# Reading the interface of a minibinder for beta-D-galactosidase

Target, beta-D-galactosidase from Lactobacillaceae: MEFGLSKNHTNNIKVQERIQIALDWLDSKSTEELLAEKIGNKVISDGVELRFQSYDSREYDTMNYETHREHVDIHYMIKGAEWVRWADEGTADQVSEYDPEIEIQFFGHPKSQHGKALLTDRHYATFYPDDLHAAHGVVDGKIGHNRKVVVKVAIN

Starting binder: GIIVRMTVTNLRGTVVSEEQLDINFDGEGDEADGLYIPVATPDVEVDVEVELPPDYDPDRYTVTVTVEFVPAANYLRVRVRRTLRQ

In silico complex, binder last:
Amino acid sequence: MEFGLSKNHTNNIKVQERIQIALDWLDSKSTEELLAEKIGNKVISDGVELRFQSYDSREYDTMNYETHREHVDIHYMIKGAEWVRWADEGTADQVSEYDPEIEIQFFGHPKSQHGKALLTDRHYATFYPDDLHAAHGVVDGKIGHNRKVVVKVAIN
Amino acid sequence: GIIVRMTVTNLRGTVVSEEQLDINFDGEGDEADGLYIPVATPDVEVDVEVELPPDYDPDRYTVTVTVEFVPAANYLRVRVRRTLRQ
Repeated sequence: MEFGLSKNHTNNIKVQERIQIALDWLDSKSTEELLAEKIGNKVISDGVELRFQSYDSREYDTMNYETHREHVDIHYMIKGAEWVRWADEGTADQVSEYDPEIEIQFFGHPKSQHGKALLTDRHYATFYPDDLHAAHGVVDGKIGHNRKVVVKVAIN
Repeated sequence: GIIVRMTVTNLRGTVVSEEQLDINFDGEGDEADGLYIPVATPDVEVDVEVELPPDYDPDRYTVTVTVEFVPAANYLRVRVRRTLRQ
């Protein structure tokens, strides 16, 4: 599924190949193997970094949306459940300046059209540069513990 | 590389986030990296542990980790700098 502003579609072959590398690598592993990966980051190919995470889900009202300018994010659930939320660029006000050292900018909640998807075991969501996104969302008001991979795909 | 482990605990003693960053600085000069950790409130305790790689030269470099609450956005900024000693 793809959902977004039509002008923001990408045909960058290098980025698409890196996305393919990341998803193929993840699909080549069992859930048990992925759960055994050490928390932290791991480079599997040029421009493809996996960040293995362990965290509790959070209430939506405690979140801001984020964007990246130099990377595509892939949120890949190993085990758990969370809402991943998306909004178009320009639908929320910034609440921070862009941080070039950490490559991130934060935004408030969208004032117009936005979406969410339920991210569960072996599902993924891809966020391109300037996509506003917010992950970690509690499901049914119940905090759960999640093991997830965030893939950072360099655009250059 | 440089391993930075962070544990965020609320005032009731519950761990609300665990983060780890493995930083591989490949240049010879000053470099920086880090992460932002979302928090619901500034009323948290943050424990930071740093593990330096075996080839780290303490006579040549200093590693500094800073943690700052950014109130406008409800997150902690964790910045890791490796700088040349003067």

Every structure and binding effect described here is a computational prediction, not a measurement.

## The aromatic patch and its neighbours

Design 1. What effect do the binder mutations Asp22 to Lys and Ala40 to His have on affinity for the target?

Result: Predicted affinity decreases relative to the parent sequence, meaning the best binder so far, here the starting one. In the parent, the backbone of Asp22 in strand 2 hydrogen-bonds to target Asn41, and loop residue Ala40 rests against target Thr62. The mutant has no reliable modelled position on the target, and neither mutation can be blamed individually.

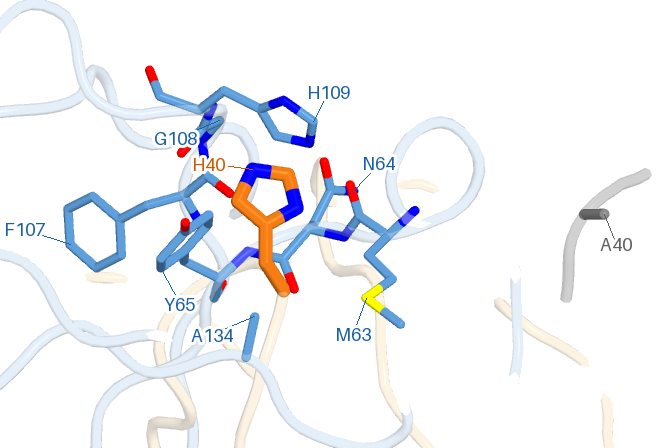
Ala40 to His is overlaid on the parent's pose near target Met63, Asn64 and Tyr65, with the old side chain gray, the new one orange and target residues blue. Throughout, dashed lines are the polar contacts of just the one model drawn; some don't hold up in repeat predictions, and the text doesn't count them.

Design 2. Does combining Asp22 to Asn with Tyr75 to Phe tend to improve or spoil binding?

Result: It tends to spoil predicted binding. Binder Tyr75, in strand 6, lies against target Phe106. Phe keeps that ring without its hydroxyl, while Asn removes the charge at position 22. With no dependable complex to inspect, it is unclear which matters.

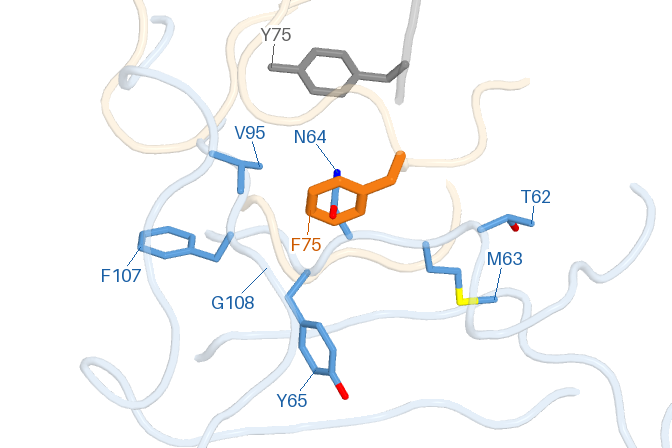
Tyr75 to Phe is overlaid on the parent's pose, with target Thr62, Asn64 and Val95.

Design 3. How does Ala40 to Ser change binding?

Result: It erodes predicted binding. Ser adds a hydroxyl to the small side chain touching target Thr62, and the binder's placement becomes uncertain. The old contact does not explain why so modest a change hurts this parent.

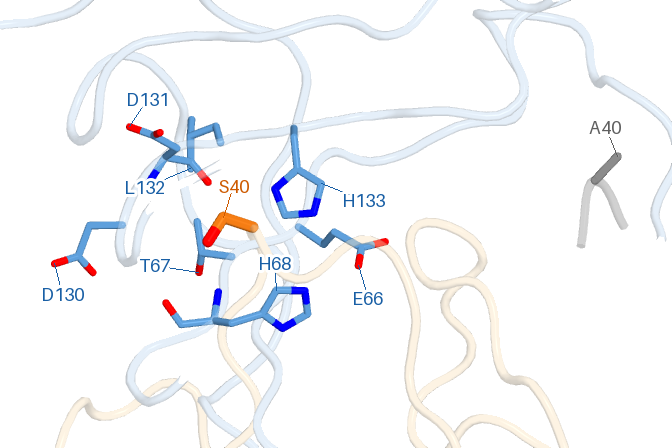
Ala40 to Ser is superimposed on the parent's pose, with target Glu66, His68 and Asp130.

Design 4. Suppose Asp22 to Glu and Tyr36 to Trp are present. Does this become a poorer binder?

Result: Yes, it is predicted to be poorer. Binder Tyr36, in strand 3, hydrogen-bonds to target Asp99 and nestles against it and target Ile102, Ile104 and Phe106. The mutant finds no convincing fit. Trp is bulkier and lacks the hydroxyl, so it may suit this patch less well, but the longer acid at position 22 could also be responsible.

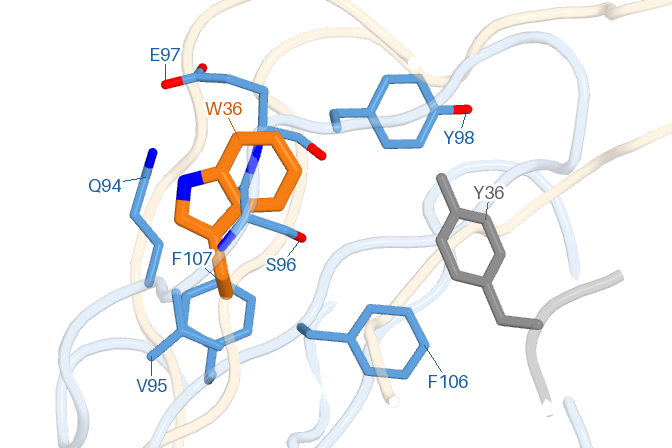
Tyr36 to Trp is overlaid on the parent's pose, with target Val95, Tyr98 and Phe106.

Design 5. You need a binder at least as good as the parent sequence. Does Ala40 to Asp with Tyr75 to Phe clear that bar?

Result: No, its predicted binding falls short. The pair puts a charge where the parent touches target Thr62 and strips the hydroxyl from the ring beside target Phe106. No trustworthy arrangement emerges, and the effects cannot be separated. The starting binder remains the parent.

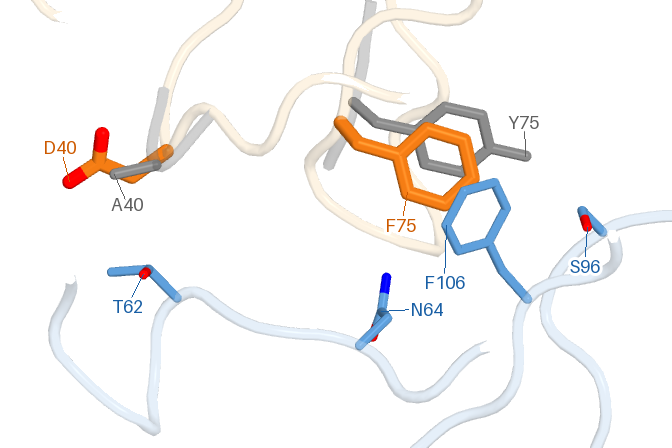
Tyr75 to Phe and Ala40 to Asp are overlaid on the parent's pose, with target Thr62, Asn64, Ser96 and Phe106.

## Around target Asp99, Glu101 and Ile102

Design 6. What is the effect of Arg79 to Leu on affinity?

Result: Predicted affinity increases, and Leu79 joins the parent sequence. This strand 6 position gives up a salt bridge with target Glu101 and instead lies against Glu101 and Ile102. Meanwhile, binder Arg77 gains salt bridges with target Asp99 and Glu101. The likely benefit is a division of labour, with Leu covering nonpolar surface while a neighbouring Arg pairs with the acids.

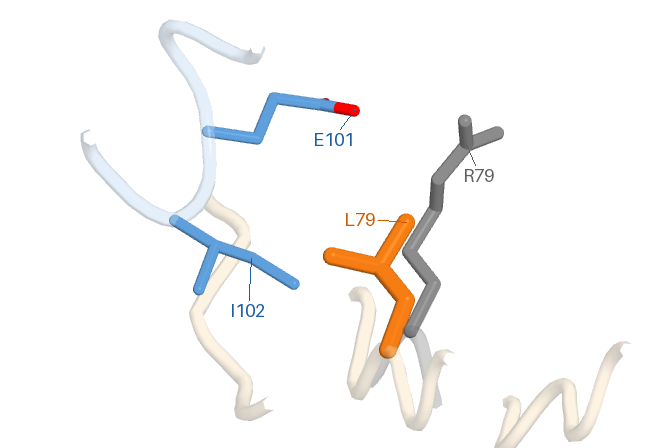
Arg79 to Leu is shown beside target Glu101 and Ile102.

Design 7. Would you expect Arg77 to Tyr to improve or spoil binding?

Result: It is predicted to spoil it. Besides pairing with target Asp99 and Glu101, binder Arg77 leans on target Ile102 from strand 6. Tyr could offer packing but no positive charge, which may be why this design lacks a well-defined binding mode.

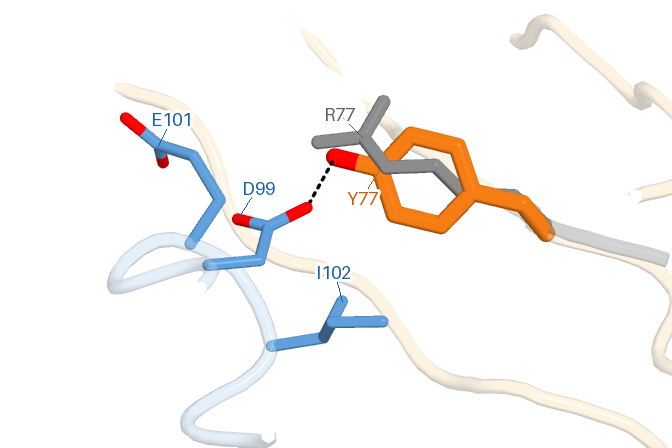
Arg77 to Tyr is shown with target Asp99, Glu101 and Ile102.

Design 8. Briefly, how do Pro38 to Phe and Arg77 to Met change binding?

Result: They sharply erode predicted binding, leaving the complex uncertain. Binder Pro38, in strand 3, fits against target Arg58 and His136, where Phe may be too large. Met retains a long, flexible side chain at position 77 but cannot form salt bridges. Either mutation, or both, could account for the loss.

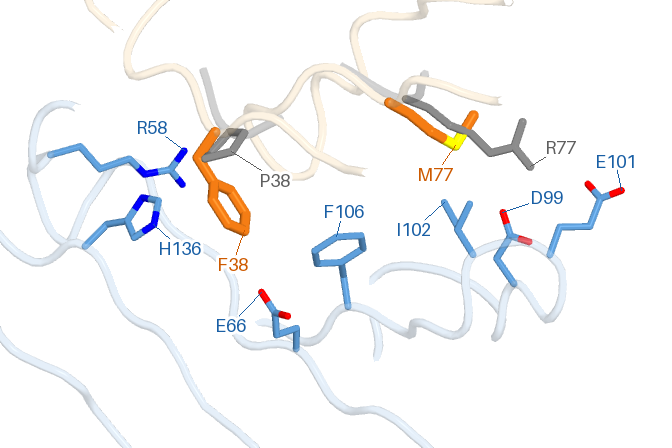
Pro38 to Phe and Arg77 to Met appear with target Arg58, Asp99, Glu101 and His136.

Design 9. Suppose Ala32 to Ser is present. Is the binder poorer for it?

Result: Yes, far poorer in the prediction. Binder Ala32, in strand 3, only grazes target Glu101, yet the Ser version cannot be placed reliably. So light a contact does not explain so large an effect.

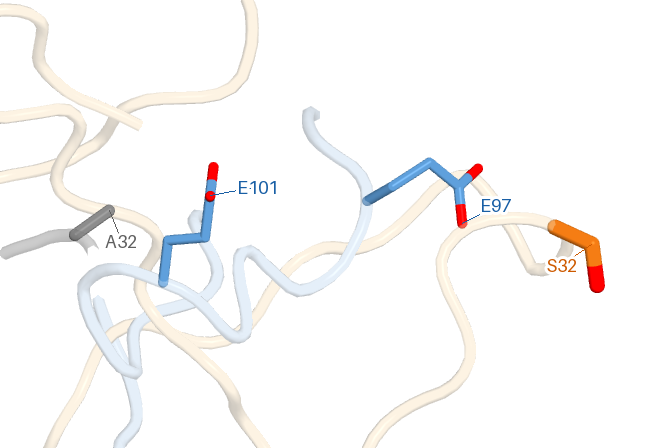
Ala32 to Ser is overlaid on the parent's pose, with target Glu97 and Glu101.

Design 10. Does a design carrying Ala32 to Leu and Arg81 to Ser at least equal the parent sequence?

Result: No, its predicted binding falls far short, with no credible docked arrangement. Leu adds bulk beside target Glu101, while Ser cannot keep the salt bridge that binder Arg81, in strand 6, makes with that acid. Crowding and lost charge pairing are both plausible causes.

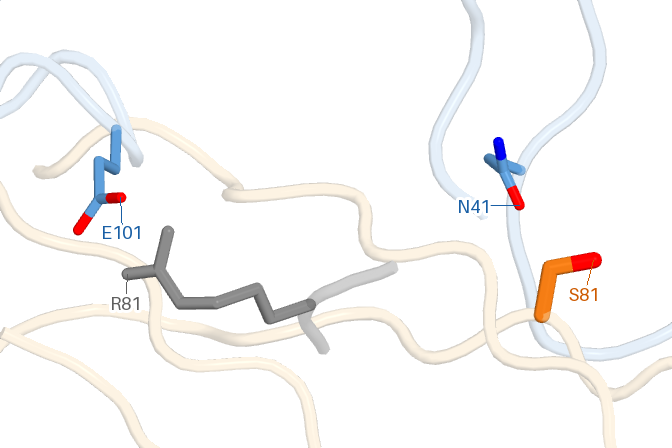
Arg81 to Ser is superimposed on the parent's pose, with target Asn41 and Glu101.

## Backbone contacts and the binder's loops

Design 11. How is affinity affected by Asp22 to Asn alone?

Result: Predicted affinity decreases greatly, and the binder's position becomes unclear. The hydrogen bond to target Asn41 comes from the backbone, which Asn also has, so this contact does not explain the loss. Asp's charge or its influence on local shape may matter.

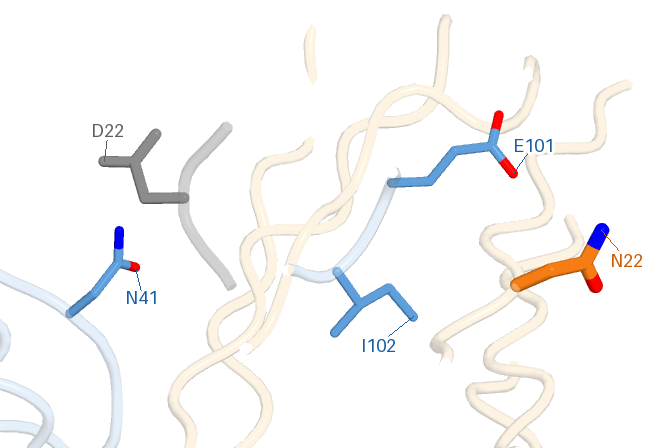
Asp22 to Asn is overlaid on the parent's pose, with target Asn41, Glu101 and Ile102.

Design 12. Does Ala73 to Lys tend to improve or spoil binding?

Result: It seems to do neither in the prediction, and the parent keeps Ala73. This loop residue makes a backbone hydrogen bond to target Asn64 and touches target Phe106, whereas Lys merely brushes Asn64. Also lost are the hydrogen bonds from the binder's Ala72 backbone to target Asn64 and from binder Asn74 to the target's Thr62 backbone. These contacts may contribute little, or something unseen may compensate.

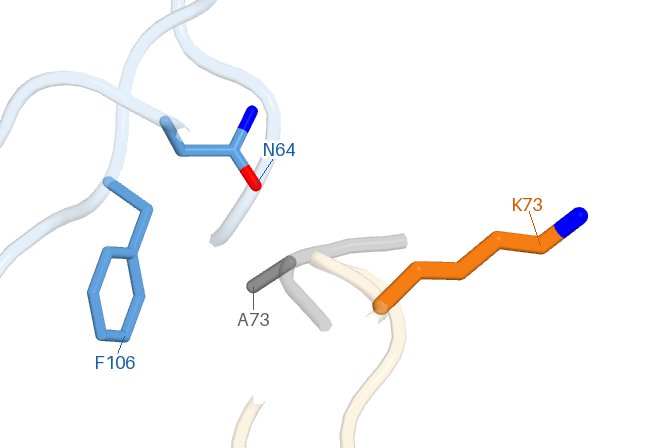
Ala73 to Lys is shown with target Asn64 and Phe106.

Design 13. In short, what does Thr14 to Arg do to binding?

Result: It boosts predicted binding, so the parent now carries Arg14 and Leu79. Thr14 sits in a binder loop with no lasting target contact, while Arg forms a salt bridge with target Asp56. Its length and positive charge probably let it engage an acid that Thr leaves unused.

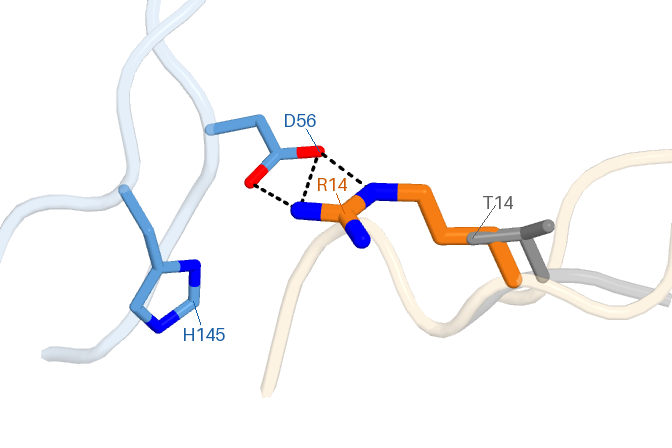
Thr14 to Arg is shown with target Asp56 and His145.

Design 14. Suppose Tyr36 to Trp and Ala72 to Arg are introduced. Is the outcome a poorer binder?

Result: Yes, it is expected to be much poorer, and no reliable complex forms in the model. Trp again removes the hydroxyl available to target Asp99 and enlarges the ring at the hydrophobic patch. Arg adds bulk and charge to a loop whose backbone bonds to target Asn64. Both Trp36 designs fare worse, but neither isolates that mutation.

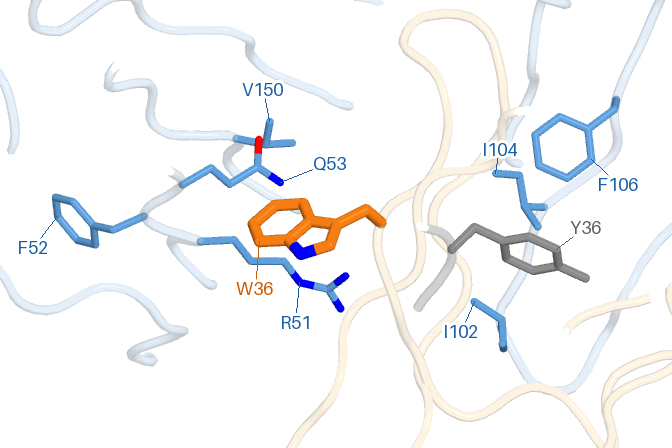
Tyr36 to Trp is overlaid on the parent's pose, with target Ile102, Ile104 and Phe106.

Design 15. If the parent sequence sets the bar, does Asp22 to Asn with Pro54 to Asp clear it?

Result: No, predicted binding falls far short, and the mutant has no settled placement. Binder Pro54 lies in a loop without persistent target contact, though replacing it could loosen the fold. Asp22 to Asn, beside target Asn41, is already harmful alone in design 11 and may be enough to explain this loss.

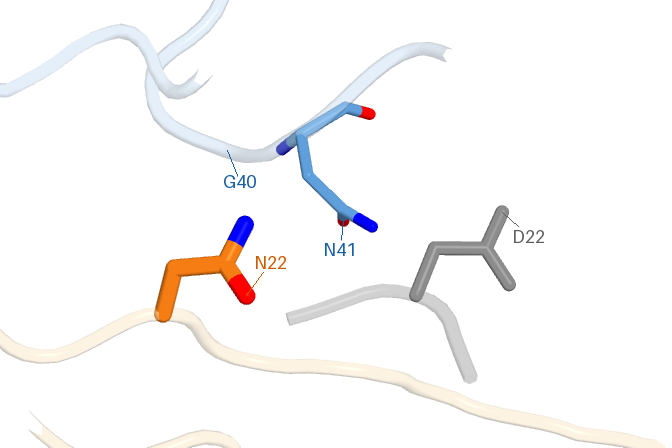
Asp22 to Asn is superimposed on the parent's pose, with target Gly40 and Asn41.

Design 16. What effect do Ala40 to Ser and Glu45 to Asp have on affinity?

Result: Predicted affinity increases greatly, and both mutations are kept. Binder Ser40 rests against target Thr62 just as Ala does, and position 45, in strand 4, makes no sustained target contact with either acid. The contacts therefore do not explain the gain. Since Ala40 to Ser alone hurts in design 3, the benefit may come from Asp45, from the pair together, or from Ser behaving differently alongside Arg14 and Leu79.

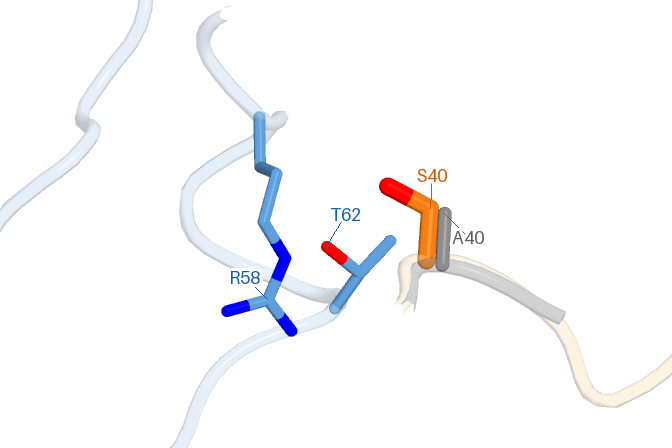
Ala40 to Ser is shown with target Arg58 and Thr62.

## The whole interface

The best binder overall is design 16: GIIVRMTVTNLRGRVVSEEQLDINFDGEGDEADGLYIPVSTPDVDVDVEVELPPDYDPDRYTVTVTVEFVPAANYLRVLVRRTLRQ

It carries Thr14 to Arg, Ala40 to Ser, Glu45 to Asp and Arg79 to Leu. It is predicted to bind far better than the starting binder, and its interface is modelled with confidence.

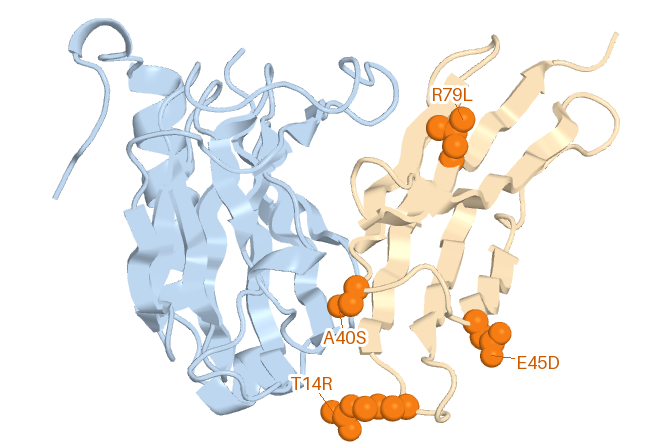
The whole final complex shows the target in pale blue and the binder in pale orange, with side chains that differ from the start as orange spheres.

The predictions favor long, positive side chains opposite the target's acids: binder Arg14 at Asp56, Arg77 at Asp99 and Glu101, and Arg81 at Glu101. Position 79 shows the limit of that rule, since nonpolar Leu against target Ile102 does better than another Arg.

The favored design covers the target's Ile102, Ile104 and Phe106 with binder Tyr36, which also hydrogen-bonds to target Asp99, while binder Tyr75 adds a ring against Phe106. Compact binder residues fit nearby, with Pro38 against target Arg58 and His136, and Ser40 against target Thr62. Ser40 is favored only in the design that also has Asp45.

Backbone hydrogen bonds extend the interface. Binder Val16 and Glu18 pair with the target strand at Asp56 and Ser54, and the backbones of binder Asp22, Val39 and Ala72 bond to target Asn41, Arg58 and Asn64, respectively.

On the evidence of single mutations, the predictions argue against Asn at binder position 22, Ser at 32 and Tyr at 77. They also discourage Lys or Glu at 22, Leu at 32, Trp at 36, Phe at 38 or 75, His or Asp at 40, Arg at 72, Met at 77 and Ser at 81, though less firmly, because each appears only alongside another mutation.